Side-chain replacements in a minibinder against DinB

The target was the damage-inducible protein DinB, with the sequence: MGQVEAFMQEWLRHRRVLEELLQPIKTEHMDFKPWDNAMTLSELTLHVAYWSKAFVTLVKTGVNDFAKLVAEEPRASVYQTMDEIRQTVSQWTEETKQAFSTLRPEDLEVVNVSQHPNFRGPRKLFLQMMRDHEIHHKGQLFIYARMVGVKEVPFFIRL

The starting design was a 63-residue minibinder: MSERDERAIKLAARLLLPLFNGDMTDENQDRARRYIAKAAGISREDADAIFDEMKQRFSRLFQ

This is the structural model for those sequences.
Amino acid sequence: MGQVEAFMQEWLRHRRVLEELLQPIKTEHMDFKPWDNAMTLSELTLHVAYWSKAFVTLVKTGVNDFAKLVAEEPRASVYQTMDEIRQTVSQWTEETKQAFSTLRPEDLEVVNVSQHPNFRGPRKLFLQMMRDHEIHHKGQLFIYARMVGVKEVPFFIRL
Amino acid sequence: MSERDERAIKLAARLLLPLFNGDMTDENQDRARRYIAKAAGISREDADAIFDEMKQRFSRLFQ
């Protein structure tokens, strides 16, 4: 199993848990936030799913696309129901897998030239950011789920 | 969304990236907001709203 495919499989063990966590969440919970300036549940869900795909895309396209990807992040207000959110996450999961399938090992070693120090270095840093960011926000979503009344949450990673 | 709004969104995102590396002064933000309004052909009020929305998106990634 190649380096890219192994990374994708490790990420999927977290994404599948995220998808499972979303199942009991109801439309009435979409606007829940734990404090005034926090992301809402729908915003956080879309944010993590979008940026996992976006970080994989950046491995192929490079840091110069970063601003474009920020501009293209969809607003949560586009979605009316949790079924639409779950469907979008599922669709982006498949698109993220397809993005992984286009990567070659040499893409990981291309060096970003950037004014921003966090993006200098080999493009594999975007995959490291992708997984860390997914895990980070999935952990937050576990808390959101409990706060809206979900009683049973999945194990933190899919075995 | 209008084409002018779409242009302003893209412009704001491009201008904000370098500011998040330590240049987020009031002066630099005001300059960026004025430039967005003029270059995209929108009111200062609309430019401010778009700038603030994009600033929040960057904050979610860098914090």

The site comprised a nonpolar helical stretch of the target (Phe66, Ala67, Val70, Ala71), the following loop bearing Glu73 and Arg75, and further surfaces around Trp51 and His116. The binder faced it mainly with helices 1 and 3. Structures and binding changes alike were computed by a predictive model, and none was measured.

The first trial made the replacement R57H in helix 3. Benchmarked against the starting design, the variant ranked far lower for predicted binding. Arg57 had lain against the target's Val70 and Glu73 and hydrogen-bonded to the backbones of Val70, Ala71 and Glu73. Histidine was probably too short to do the same, although the variant could not be placed reliably.

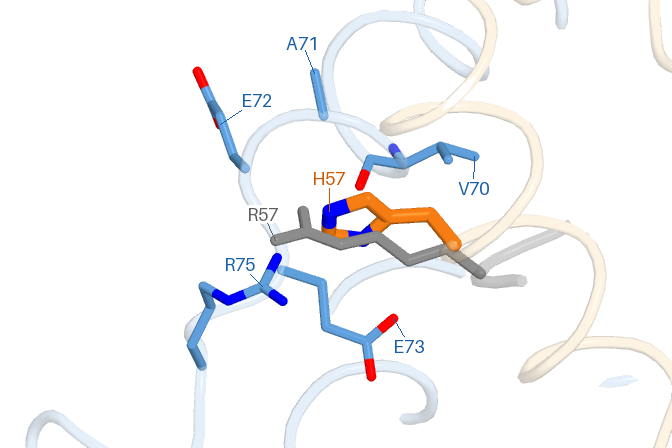
R57H near target Val70, Ala71, Glu73 and Arg75, with the old side chain in gray, the new one in orange and target residues in blue. The close-ups each come from a single predicted structure, whose polar contacts are dashed; some don't hold up in repeat predictions, and the text doesn't count them.

With D5E, in helix 1, the binder was expected to bind more tightly. Asp5 had made no lasting contact, whereas Glu5 formed a salt bridge with the target's Arg75. The extra methylene presumably brought the same negative charge within reach. This variant became the running best.

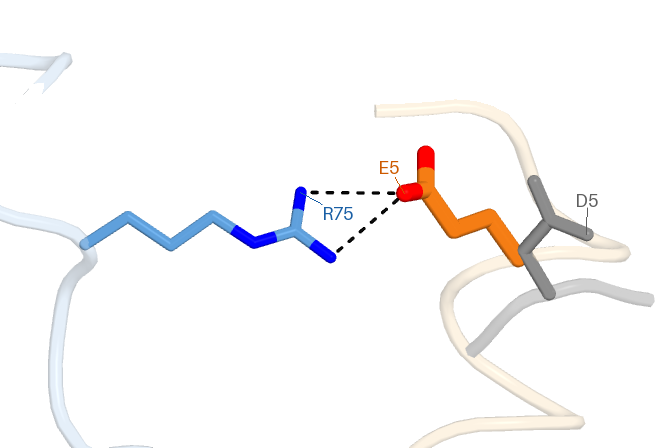
D5E beside target Arg75.

Introducing R57H into this new background sharply lowered predicted affinity. Once more, no dependable model of the complex emerged, suggesting that the added salt bridge could not compensate for the hydrogen bonds between Arg57 and the target backbone.

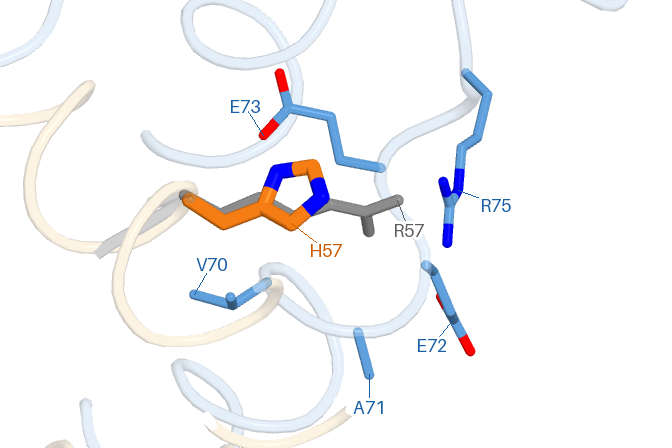
R57H with target Val70 through Glu73 and Arg75.

Modeling suggested that, upon E53H in helix 3, the binder lost much of its affinity. His53 still rested against the target's Arg75, but the salt bridge made by Glu53 was gone. New contacts from the binder's Met54 to target Val70 and Ala71, and from its Gln63 to target His136, evidently did not offset the loss.

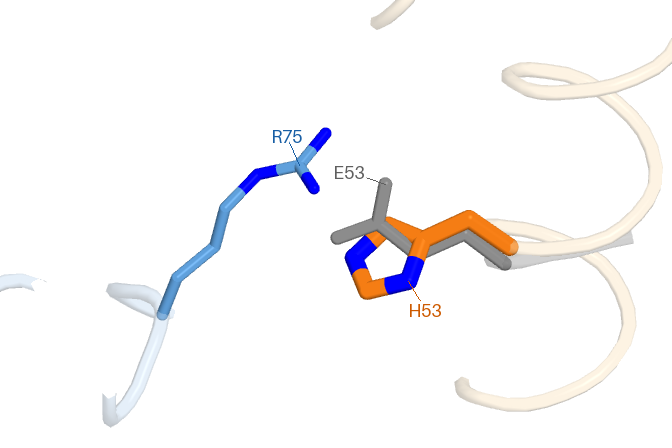
E53H beside target Arg75.

In silico, E53R also greatly reduced affinity. Contact with the target's Arg75 persisted, and the binder's Gln63 again gained a backbone hydrogen bond to target His136. However, the salt bridge gave way to two neighboring positive charges, which probably repelled each other.

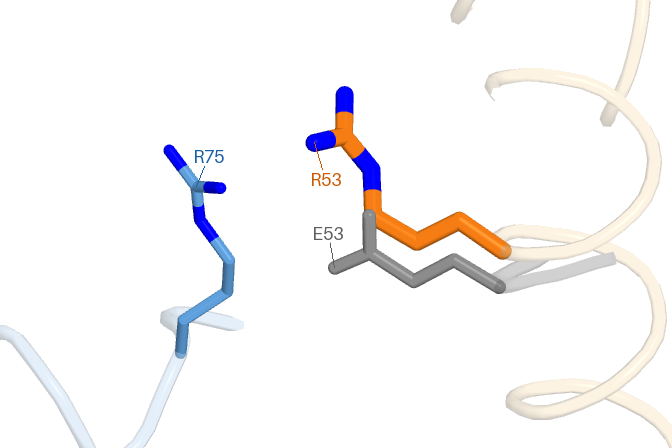
E53R beside target Arg75.

The next trial made L17W in helix 1, and the variant ranked above the running best for predicted binding. Leu17 had touched only the target's Phe66. Trp17 kept that contact, extended to Ala67, His116 and Phe119, and made a backbone hydrogen bond with His116, while the binder's Phe58 gained contact with target Ala67. The broad ring appeared to bridge two parts of the site that leucine could not span. L17W was carried forward alongside D5E.

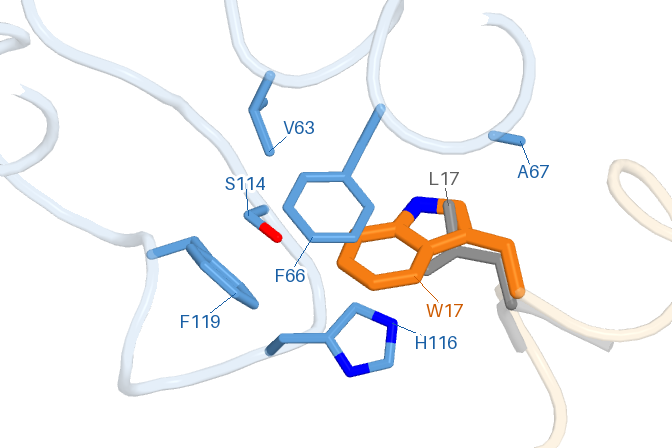
L17W among target Val63, Phe66, Ala67, Ser114, His116 and Phe119.

With I9R, also in helix 1, the binder was expected to bind much less tightly. Ile9 had sat against the target's Ala71, whereas Arg9 lost that contact and brought a positive charge near Arg75. The binder's Ala13 and Trp17 also parted from target Ala71 and Ala67, respectively, although its Met54 now met Ala71. Repulsion and disturbed packing may both have contributed.

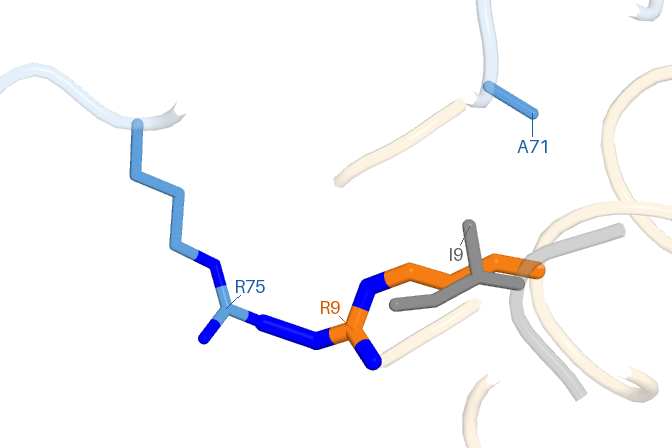
I9R near target Ala71 and Arg75.

Introducing M54Q into helix 3 lowered predicted affinity. Met54 had only grazed the target's Ala71, and Gln54 brushed Val70 and Ala71 just as lightly, so the contacts did not explain the decline.

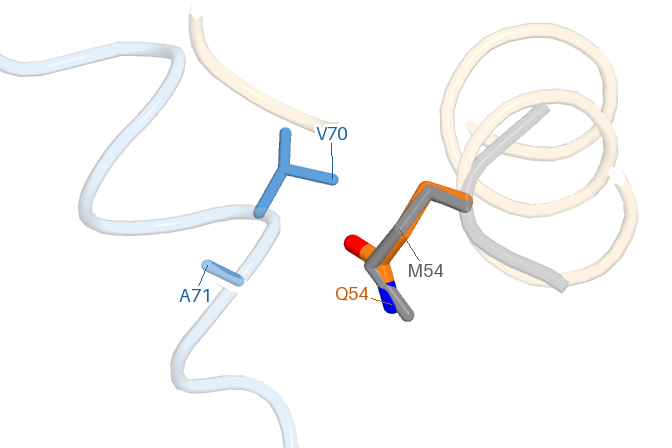
M54Q near target Val70 and Ala71.

Modeling indicated that the binder lost affinity upon F58V, in helix 3. Phe58 had covered the target's Phe66, Ala67 and Val70, of which valine reached only Val70, and the binder's Trp17 lost contact with Ala67. The binder's Ala13 and Asn21 picked up contacts with target Val70 and His116, respectively, but these apparently could not replace the ring.

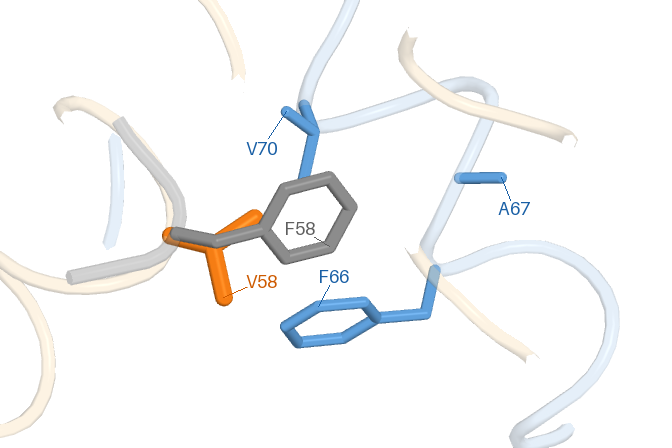
F58V facing target Phe66, Ala67 and Val70.

In silico, F58L likewise weakened binding. Leucine also retained only the target's Val70, with the same gains at binder positions 13 and 21, although Trp17 now kept its contacts. Hydrophobic character alone thus seemed insufficient without the reach and flat face of phenylalanine.

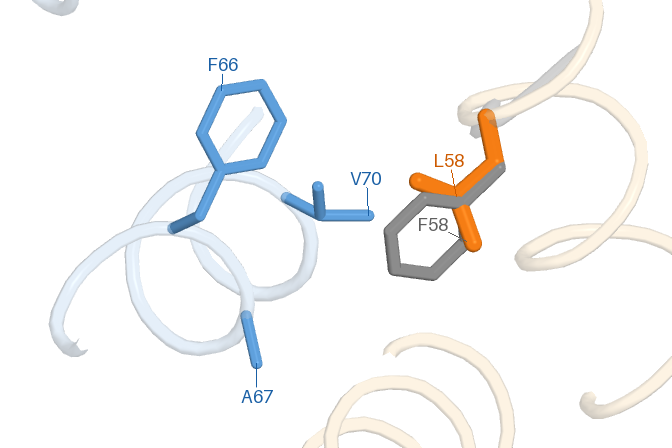
F58L facing target Phe66, Ala67 and Val70.

Compared with the running best, the F58A variant ranked far lower for predicted binding. Ala58 scarcely reached even the target's Val70, while the changes elsewhere matched those seen with valine. The heavier penalty was consistent with a methyl group leaving still more of the nonpolar patch uncovered.

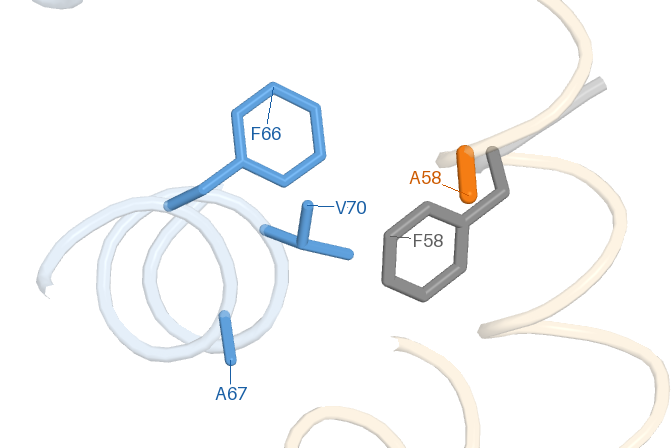
F58A facing target Phe66, Ala67 and Val70.

With R57T, binding was expected to be much weaker. The variant had no reliable placement on the target, so its contacts were unknown. A short, branched threonine was nevertheless unlikely to reach the target backbone groups that arginine had engaged.

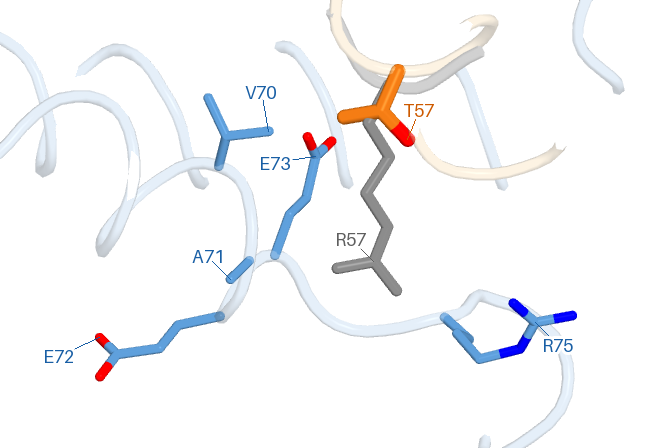
R57T with target Val70 through Glu73 and Arg75.

Introducing F20L into helix 1 left predicted affinity about the same. Both side chains merely skimmed the target's His116, which suggested that the ring added little, and the lost contact between the binder's Phe58 and target Ala67 had no evident cost. The running best kept Phe20.

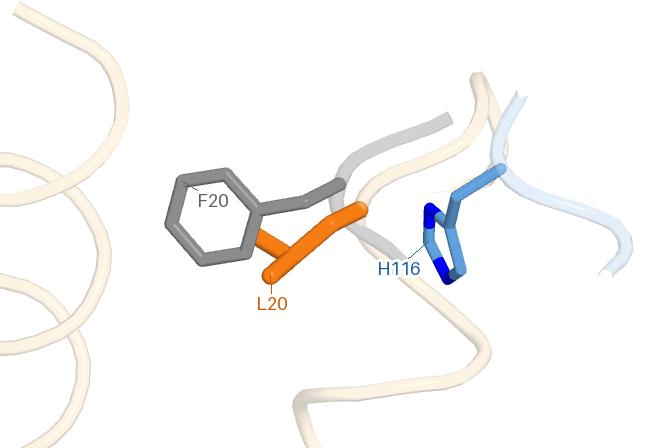
F20L near target His116.

E53R was then retried with Trp17 present, and modeling again suggested a large loss of affinity. Arg53 set a like charge beside the target's Arg75, which lost its salt bridges to both binder positions 53 and 5. Among other shifts, Trp17 slipped away from target Ala67. The larger side chain at position 17 apparently could not rescue the charge reversal.

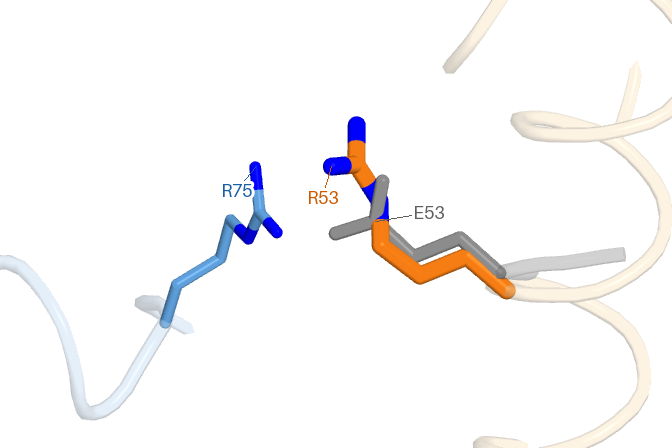
E53R next to target Arg75.

In silico, W17F left affinity essentially unchanged. Phe17 preserved the contacts with the target's Phe66, His116 and Phe119, including the backbone hydrogen bond, and exchanged Ala67 for Val63. Either aromatic ring therefore seemed able to span this surface. Trp17 remained in the running best.

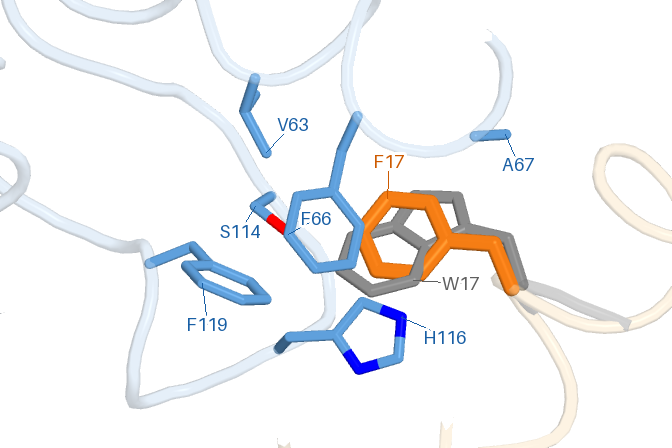
W17F among target Val63, Phe66, Ala67, Ser114, His116 and Phe119.

Set against the running best, the R57Q variant ranked much lower for predicted binding. Gln57 made only glancing contact with the target's Val70 and Glu73, without arginine's hydrogen bonds, and the binder's Glu5 lost its salt bridge to target Arg75. Although glutamine can donate hydrogen bonds, it probably lacked the length and spread of donors needed here.

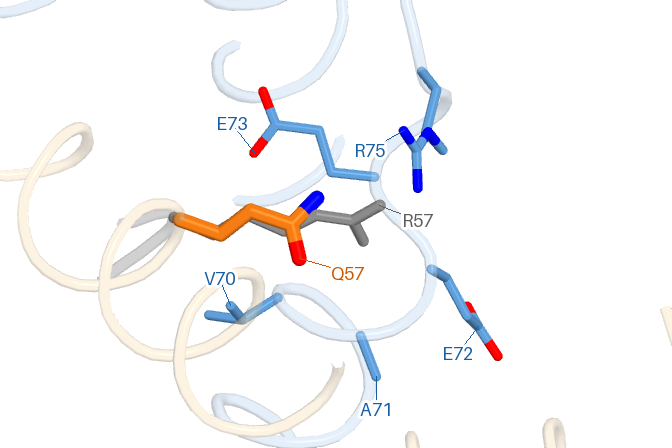
R57Q with target Val70 through Glu73 and Arg75.

With F20R, the binder was expected to bind less tightly. Arg20 gave up the faint contact with the target's His116 and found no stable partner. The binder's Phe58 also lost target Ala67, but that had occurred without penalty in F20L, so the contacts offered little explanation.

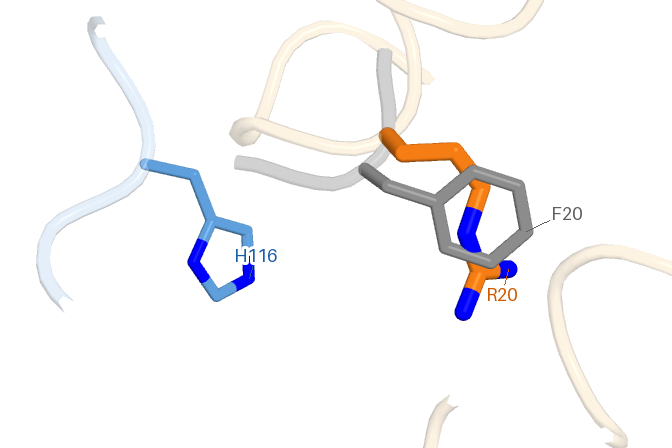
F20R near target His116.

Introducing M54D greatly lowered predicted affinity, and the binder's position became uncertain. Since Met54 had hardly touched the target's Ala71, lost contact was an unlikely cause. Taken with M54Q, the result suggested that polarity, and especially negative charge, was unfavorable beside this nonpolar surface or within the binder's own fold.

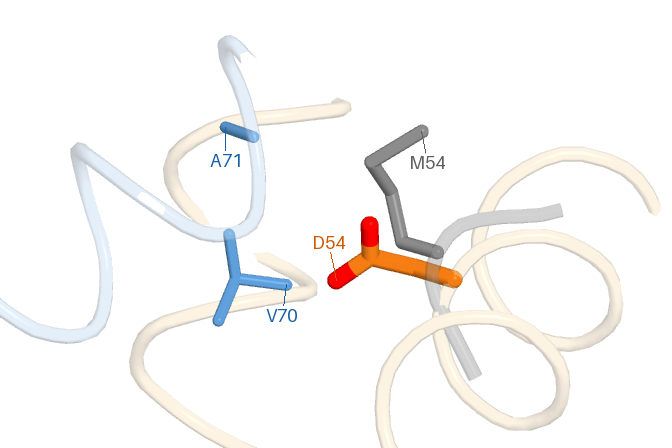
M54D near target Val70 and Ala71.

Modeling suggested that, upon E5N, the binder lost affinity. The shorter, neutral asparagine gave up the salt bridge to the target's Arg75 and made no persistent contact, while the binder's Phe58 separated from target Ala67. Together with D5E, this implied that position 5 needed both length and negative charge, and Glu5 was retained.

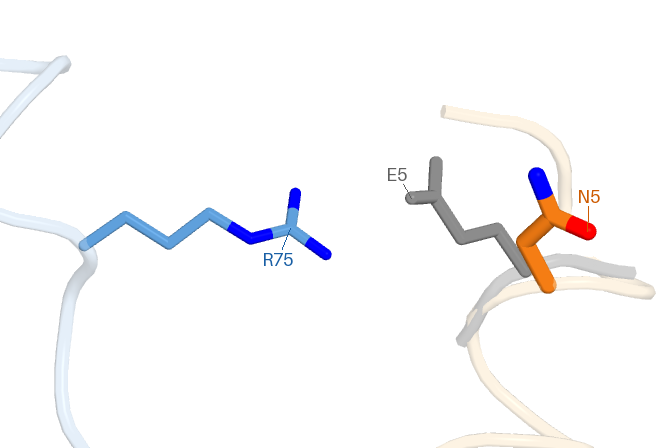
E5N beside target Arg75.

The best design overall carried D5E and L17W. It ranked far above the start for predicted binding, with a confidently modeled interface, and its sequence was: MSEREERAIKLAARLLWPLFNGDMTDENQDRARRYIAKAAGISREDADAIFDEMKQRFSRLFQ

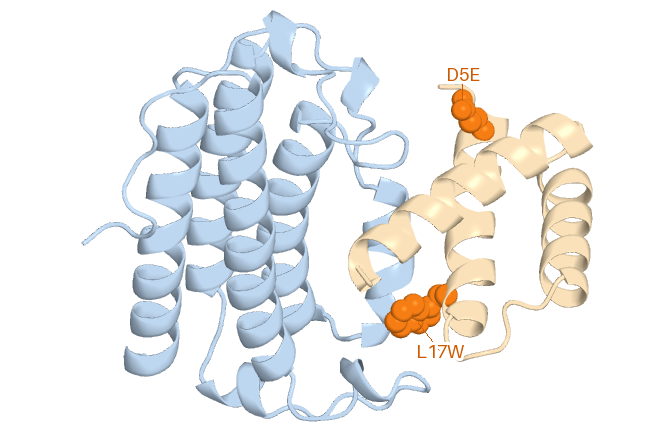
The final complex, with the target in pale blue, the binder in pale orange and the changed side chains, Glu5 and Trp17, as orange spheres.

Overall, the predictions favored an arginine at binder position 57 to hydrogen-bond with the target backbone at Val70, Ala71 and Glu73, and glutamates at positions 5 and 53 to pair with target Arg75. They also favored two aromatic side chains: phenylalanine at 58 over the target's Phe66, Ala67 and Val70, and tryptophan or phenylalanine at 17, linking target Phe66 to His116 and Phe119. Nonpolar residues were preferred at binder positions 9 (isoleucine), 20 (phenylalanine or leucine) and 54 (methionine). The binder's Ala13, Asn21, Arg60, Leu61 and Phe62 completed the interface, but their preferences were untested. The changes to avoid, on these predictions, were shorter side chains at 57 or 58, polar residues at 54, arginine at 20, and any that removed a salt bridge to the target's Arg75 or added positive charge beside it.